A nanobody against an acyl carrier protein

The starting design was a nanobody modelled against a largely helical patch of the acyl carrier protein from Gemmatimonas sp., which it met with CDR3 and parts of CDR1, CDR2 and the framework.

Target: MSESTALQVRAVFTSVLGVPAEQLSDDASPDTIPSWDSLTHINLMLDIEGACGVQFEPDELMELRTVGAVVQRVVAARA

Starting binder: EVKLVESGGGLVQPGGSLRLSCAASGSISGLEHMGWYRQTPGKQRDLVADINSGGSTTYGDSVKGRFTISRDNTKNTVYLQMNSLKPEDTAVYYCYGATKDFGFYWGQGTQVTVSS

Predicted complex (target, then binder):
């Protein structure tokens, strides 16, 4: 379930950012992925909410700045 | 720290036009993006239009050619000119602002209804 969640989240990143999963390590961030900016960040979070059935608070979006942080947040929400 | 106030929504017939405004106040010098998302009941928000600090624009596929986003930096206001409106454009339209450090701000939303 939690490994499946990680795959679901990364699938959204691949879809929104247009990058292969090999670039989506836990440390991947807007600094390492040029297509990940503040606009695509909003699109990412909205799509993750829909795909994974979670809701993010607006102020937590600025703290979800790595692939790993997003995965952990969704795992926590589903637990 | 950033406040966004939307106006200009309403009821309009298909084929009509509306112009939305969103005025930003507060700590706005850090805003890199401003724009509009829209939401229909039971669905998540979809991008309508975005304009960045350099003036570059991005549009959702369903509105390209019909909607135009513009920005008046002296008034810290963005405008969405919506032409050739369709019933599918019916939604709550939210103004948003985003900073480089991923601060995100949303307006209260304004209803746009395209009907009969």
């Amino acid at each position: 379930m939690s490994e499946s969640t990680a795959l679901q989240v990364r699938a959204v990143f691949t879809s929104v950012l247009g990058v292969p999963a090999e670039q989506l390590s836990d440390d991947a961030s807007p600094d390492t992925i040029p297509s990940w900016d503040s606009l695509t960040h909003i699109n990412l979070m909205l799509d993750i909410e829909g795909a994974c059935g979670v809701q993010f608070e607006p102020d937590e979006l600025m703290e979800l700045r790595t692939v790993g942080a997003v995965v952990q947040r969704v795992v926590a929400a589903r637990a | 720290e950033v406040k966004l106030v939307e106006s200009g929504g309403g009821l309009v017939q298909p084929g009509g036009s509306l112009r939305l405004s969103c005025a930003a106040s507060g700590s706005i010098s850090g805003l890199e993006h401003m724009g509009w998302y829209r939401q229909t009941p039971g669905k998540q928000r979809d991008l309508v239009a975005d304009i960045n600090s350099g003036g570059s624009t991005t549009y959702g596929d369903s509105v390209k050619g019909r909607f135009t986003i513009s920005r008046d930096n002296t008034k810290n206001t963005v405008y969405l000119q919506m032409n050739s409106l369709k019933p599918e454009d019916t939604a709550v339209y939210y103004c948003y602002g985003a900073t480089k450090d991923f601060g995100f701000y949303w307006g209260q939303g304004t209803q746009v209804t395209v009907s009969s």

Numbering is sequential along each chain and follows no antibody scheme. The binder's H33 and D50 lay against target L39, its Y37, Y96 and W106 gathered around target I42, and its F102 and F104 flanked target H41. All structures and outcomes were computed, not measured. Each step edited the best binder so far, called the reference.

The first step, F102T, replaced a CDR3 ring that touched target P30, W36, D37, S38, H41 and M62. With this edit, the reference was predicted to remain the better binder. The variant could not be placed reliably, perhaps because threonine is too small to span that surface.

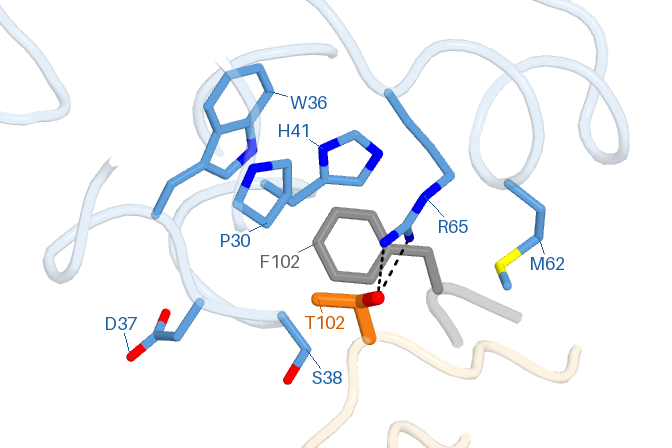
F102T near target W36, H41 and M62, with the old side chain gray, the new one orange and target residues blue. The close-ups each come from a single predicted structure, whose polar contacts are dashed; the text counts only contacts that most of the models share.

In G103H+F104I, the glycine had grazed target M62 and the phenylalanine had touched target S38, H41, I42 and L61. With both edits included, the binder was expected to outbind the reference, and it took over that role. H103 rested against M62, while I104 kept only I42. The added contact may have helped, though this step could not separate the edits.

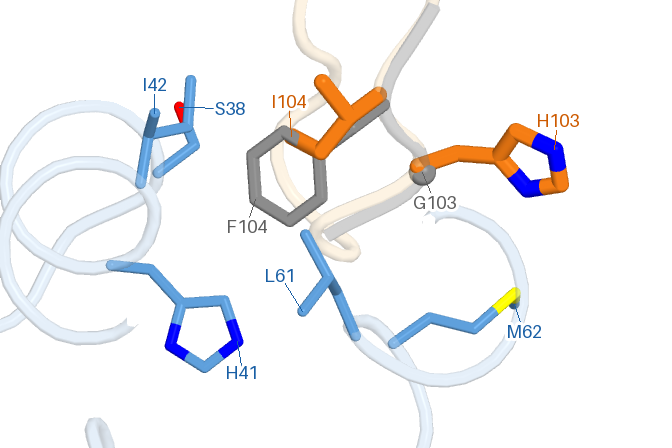
G103H+F104I near target I42, L61 and M62.

T99D+F102D put acids in place of a threonine that skimmed target S38 and the ring beside target H41. The pair severely compromised predicted affinity. No dependable pose emerged; lost aromatic surface and added charge near target D37 were both plausible causes.

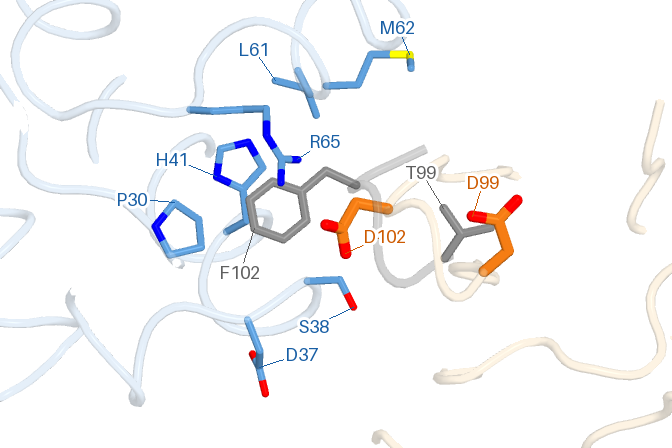
T99D+F102D laid onto the reference pose, near target D37, S38 and H41.

D50N neutralized a CDR2 residue lying against target L39. The model left the interface about as strong, and the edit was not kept. Asparagine made the same contact, suggesting that the charge mattered little. Binder H33 gained a hydrogen bond to target D37, and binder Y96 reached L39, without evident benefit.

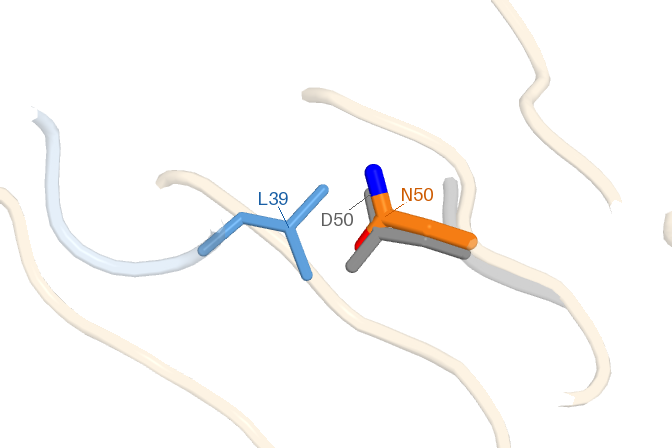
D50N beside target L39.

D101E lengthened a residue that shared a backbone hydrogen bond with target R65. The variant was predicted to match the reference, which stayed. Glutamate only brushed target M62 and R65, while binder H33 again bonded to target D37. Either the lost bond was worth little or the new one offset it.

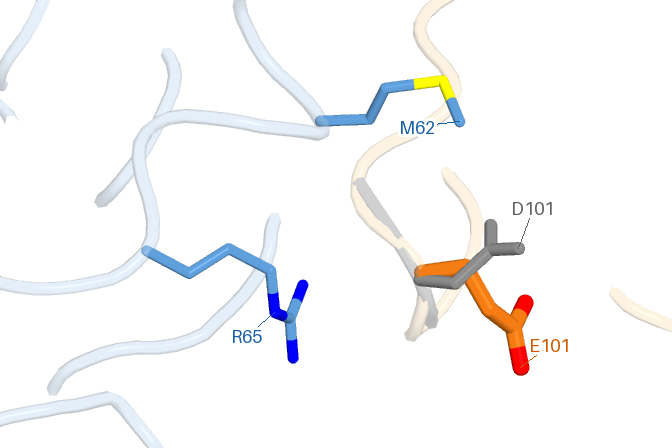
D101E near target M62 and R65.

M34I changed a CDR1 residue with no lasting target contact. Carrying it, the binder was expected to outbind the reference, and it was adopted. Isoleucine also stayed clear of the target, but binder E32 gained a hydrogen bond to the backbone of target S38, and binder H33 both bonded to and leaned against target D37. The branched side chain may have repositioned the loop from behind.

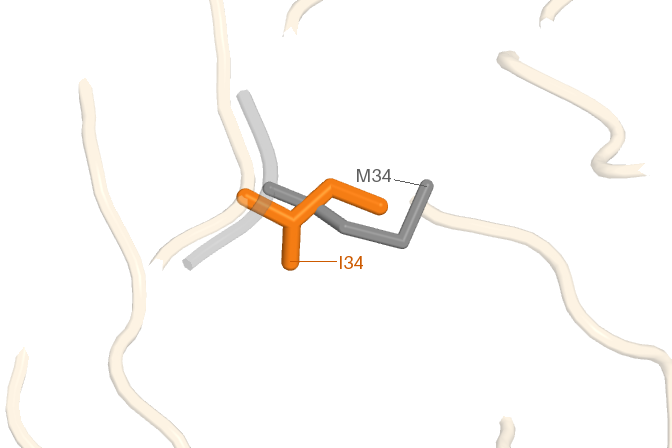
M34I, with no target residue close enough to draw.

D101P altered a residue now only brushing target M62 and R65. The edit sharply reduced predicted affinity, and no convincing pose was found. Proline restricts the backbone and lacks an amide hydrogen, so it may have disturbed the loop beside binder F102.

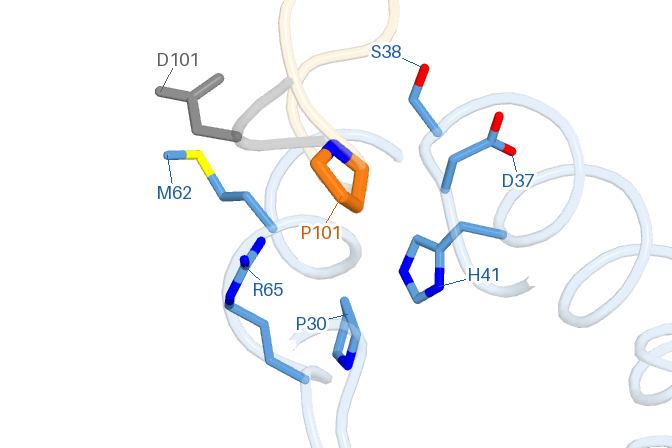
D101P laid onto the reference pose, near target D37, M62 and R65.

H33E+I104Y replaced the histidine that bonded to target D37 and touched S38 and L39, along with the isoleucine on target I42. The modelled interface weakened. Y104 touched target H41, I42 and L61 and bonded to the backbone of S38 and I42, and binder T99 gained a backbone bond to S38. However, E33 brought like charge close to D37, and binder E32 lost its bonds to S38. These CDR1 costs may have outweighed the gains, although neither edit was tested alone.

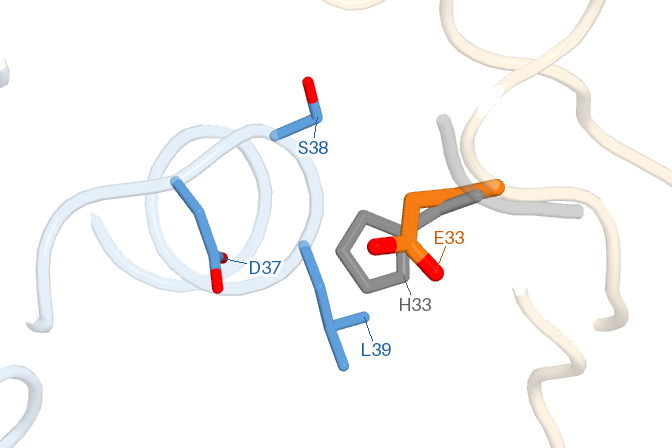
H33E beside target D37, S38 and L39.

H33Y+F102E changed the same histidine and the CDR3 ring, whose contacts now included target R65. The reference was predicted to be by far the better binder. The variant had no trustworthy placement. Glutamate probably suited the ring's partly nonpolar site poorly, but the tyrosine's share was unknown.

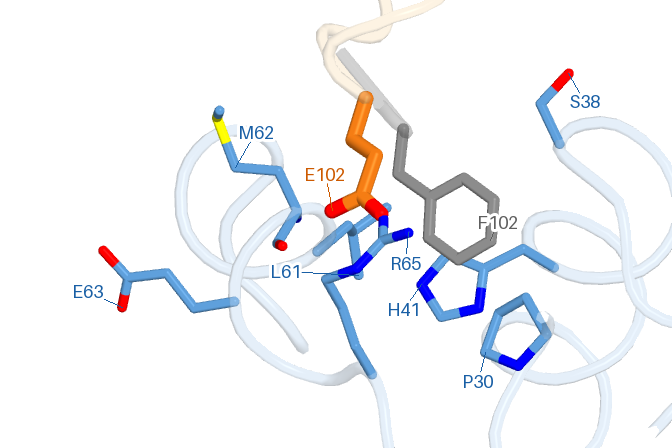
F102E laid onto the reference pose, near target H41, M62 and R65.

H33F+F102H exchanged the rings at those two positions, by target D37 and H41 respectively. With the exchange, the binder was expected to fall far short of the reference. Its pose was uncertain. Phenylalanine could not supply the side-chain bond to D37, and histidine offered a smaller, more polar ring at 102; either could have hurt.

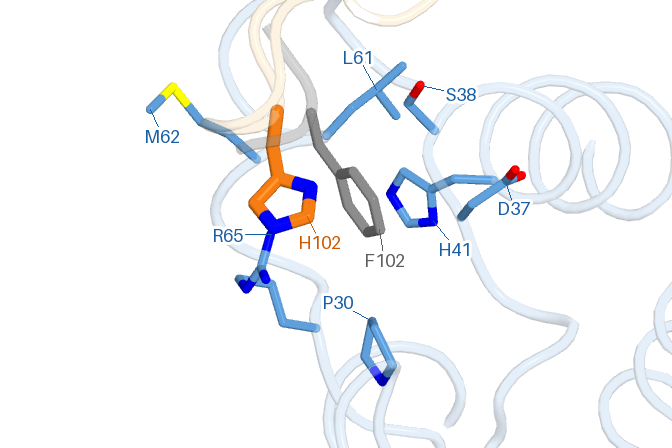
F102H laid onto the reference pose, near target D37, H41 and M62.

D101P+H103D changed two residues then at the fringe of target M62, the first also near R65. The pair compromised predicted affinity. Here a pose was obtained: P101 touched target D37 and D103 skimmed M62, but binder H33 lost its packing with D37, and binder F102 lost both D37 and S38. Proline may again have displaced its neighbour, though the aspartate could have contributed.

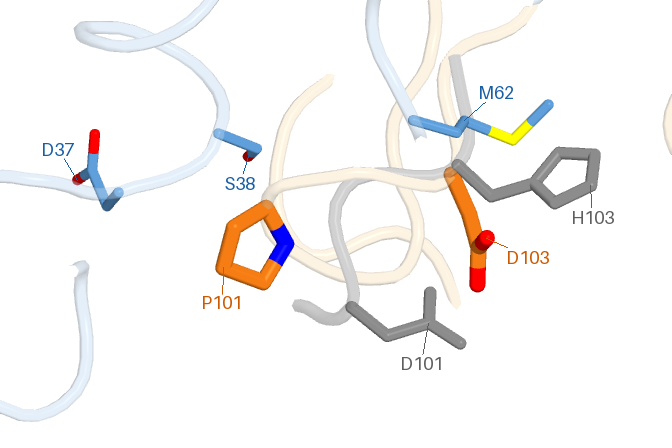
D101P+H103D near target D37, S38 and M62, with the old binder laid onto the new pose.

L31F enlarged a CDR1 residue that had no steady hold on the target. In the model it strengthened the interface, and the variant became the reference. Phenylalanine made no steady contact either, so the contacts did not explain the gain.

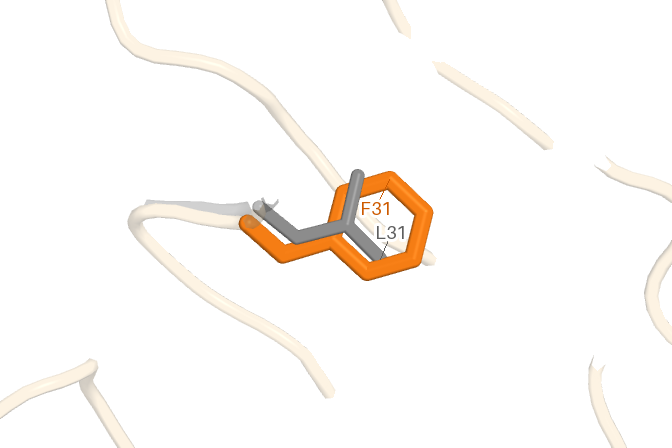
L31F, with no target residue close enough to draw.

F102A+I104F cut back the ring beside target H41 and enlarged the isoleucine touching target I42 and L61. The reference was predicted to bind far better, and the variant found no reliable pose. A ring at 104 apparently could not replace one at 102.

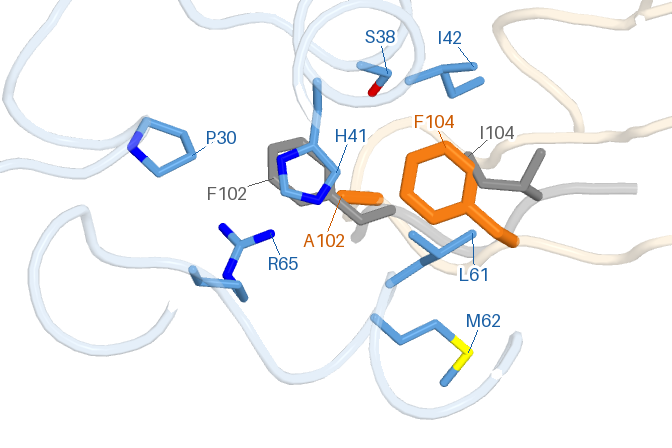
F102A+I104F near target H41, I42, L61 and M62.

F102L+H103G replaced the broadly contacting phenylalanine and the histidine on target M62. With both included, the binder was expected to underperform the reference by a wide margin. Leucine retained target S38, H41, M62 and R65 but missed P30, W36 and D37, and glycine scarcely reached M62. Small shifts occurred elsewhere too. Hydrophobicity without a broad ring seemed insufficient, although the glycine confounded that reading.

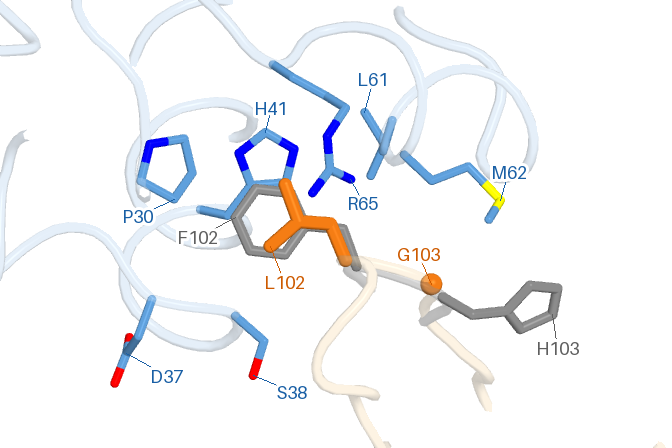
F102L+H103G near target P30, D37, H41 and M62.

H103G alone removed the side chain resting on target M62. It lowered predicted affinity, leaving only a glancing contact. This supported a real contribution from the histidine and, since the loss was smaller than in the preceding step, implied a separate cost for F102L.

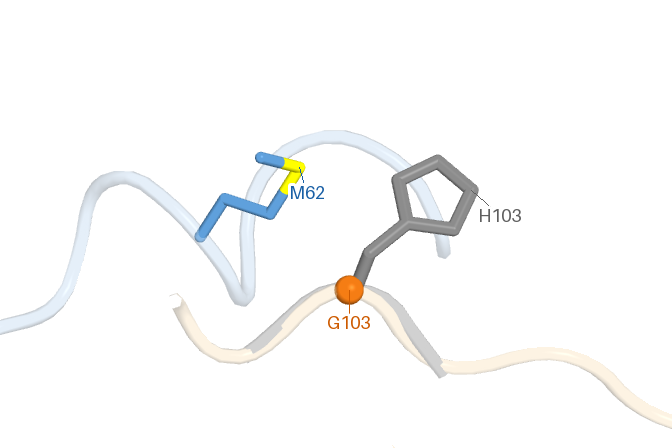
H103G beside target M62.

Y96F+D101E changed the tyrosine against target L39 and I42 and the aspartate, here sharing a backbone bond with target R65. The modelled interface grew stronger, and both edits were kept. F96 retained both contacts, while E101 merely brushed target M62 and R65. Shedding a hydroxyl may have suited the two aliphatic neighbours, but D101E had been neutral only in an earlier background, so the credit remained uncertain.

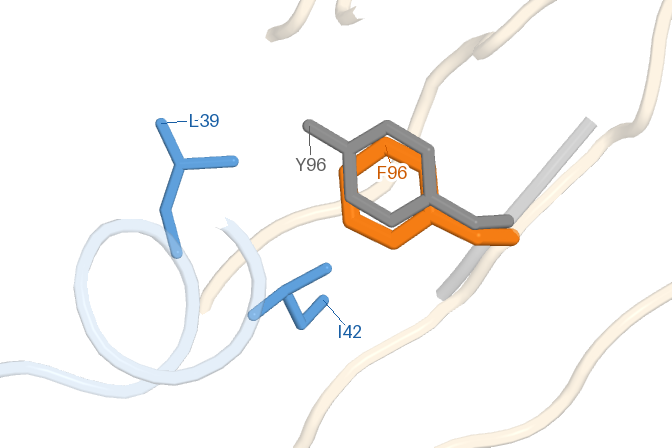
Y96F beside target L39 and I42.

D50G+F102T shrank the aspartate on target L39 and the ring by target H41. The reference was predicted to remain much the better binder. No credible pose resulted, consistent with F102T alone, though removing the L39 contact may have added to the loss.

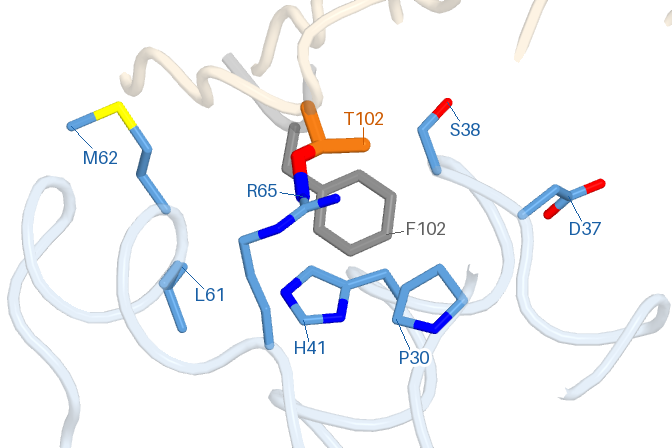
F102T near target P30, D37, H41 and M62.

The best design carried L31F+M34I+Y96F+D101E+G103H+F104I. It was predicted to bind far better than the start, with moderate confidence in its interface.

Final binder: EVKLVESGGGLVQPGGSLRLSCAASGSISGFEHIGWYRQTPGKQRDLVADINSGGSTTYGDSVKGRFTISRDNTKNTVYLQMNSLKPEDTAVYYCFGATKEFHIYWGQGTQVTVSS

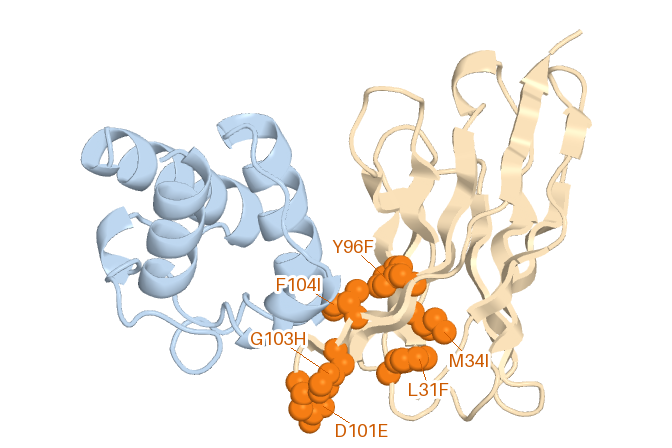
The final complex, with the target pale blue, the binder pale orange and side chains that differ from the start as orange spheres.

For this target, the predictions favored phenylalanine at binder position 102, spanning target P30, W36, D37, S38, H41, M62 and R65; every variant that replaced it fared worse. They favored histidine at 103 against target M62, and largely nonpolar cover for target L39 and I42 from F96, I104 and W106. Binder Y37, Q44 and R45 extended the interface to target L46, with hydrogen bonds from Y37 to target N43 and Q44 to target D47, though none was varied.

In CDR1, the favored arrangement had H33 bonding to target D37 and E32 to target S38, despite E32's like charge near D37, with I34 and F31 helping without steady contact. Position 50 accepted aspartate or asparagine, and 101 either acid. The predictions argued against small, aliphatic or polar replacements at 102, proline at 101, glycine at 103 and, less certainly, an acid at 33 facing target D37.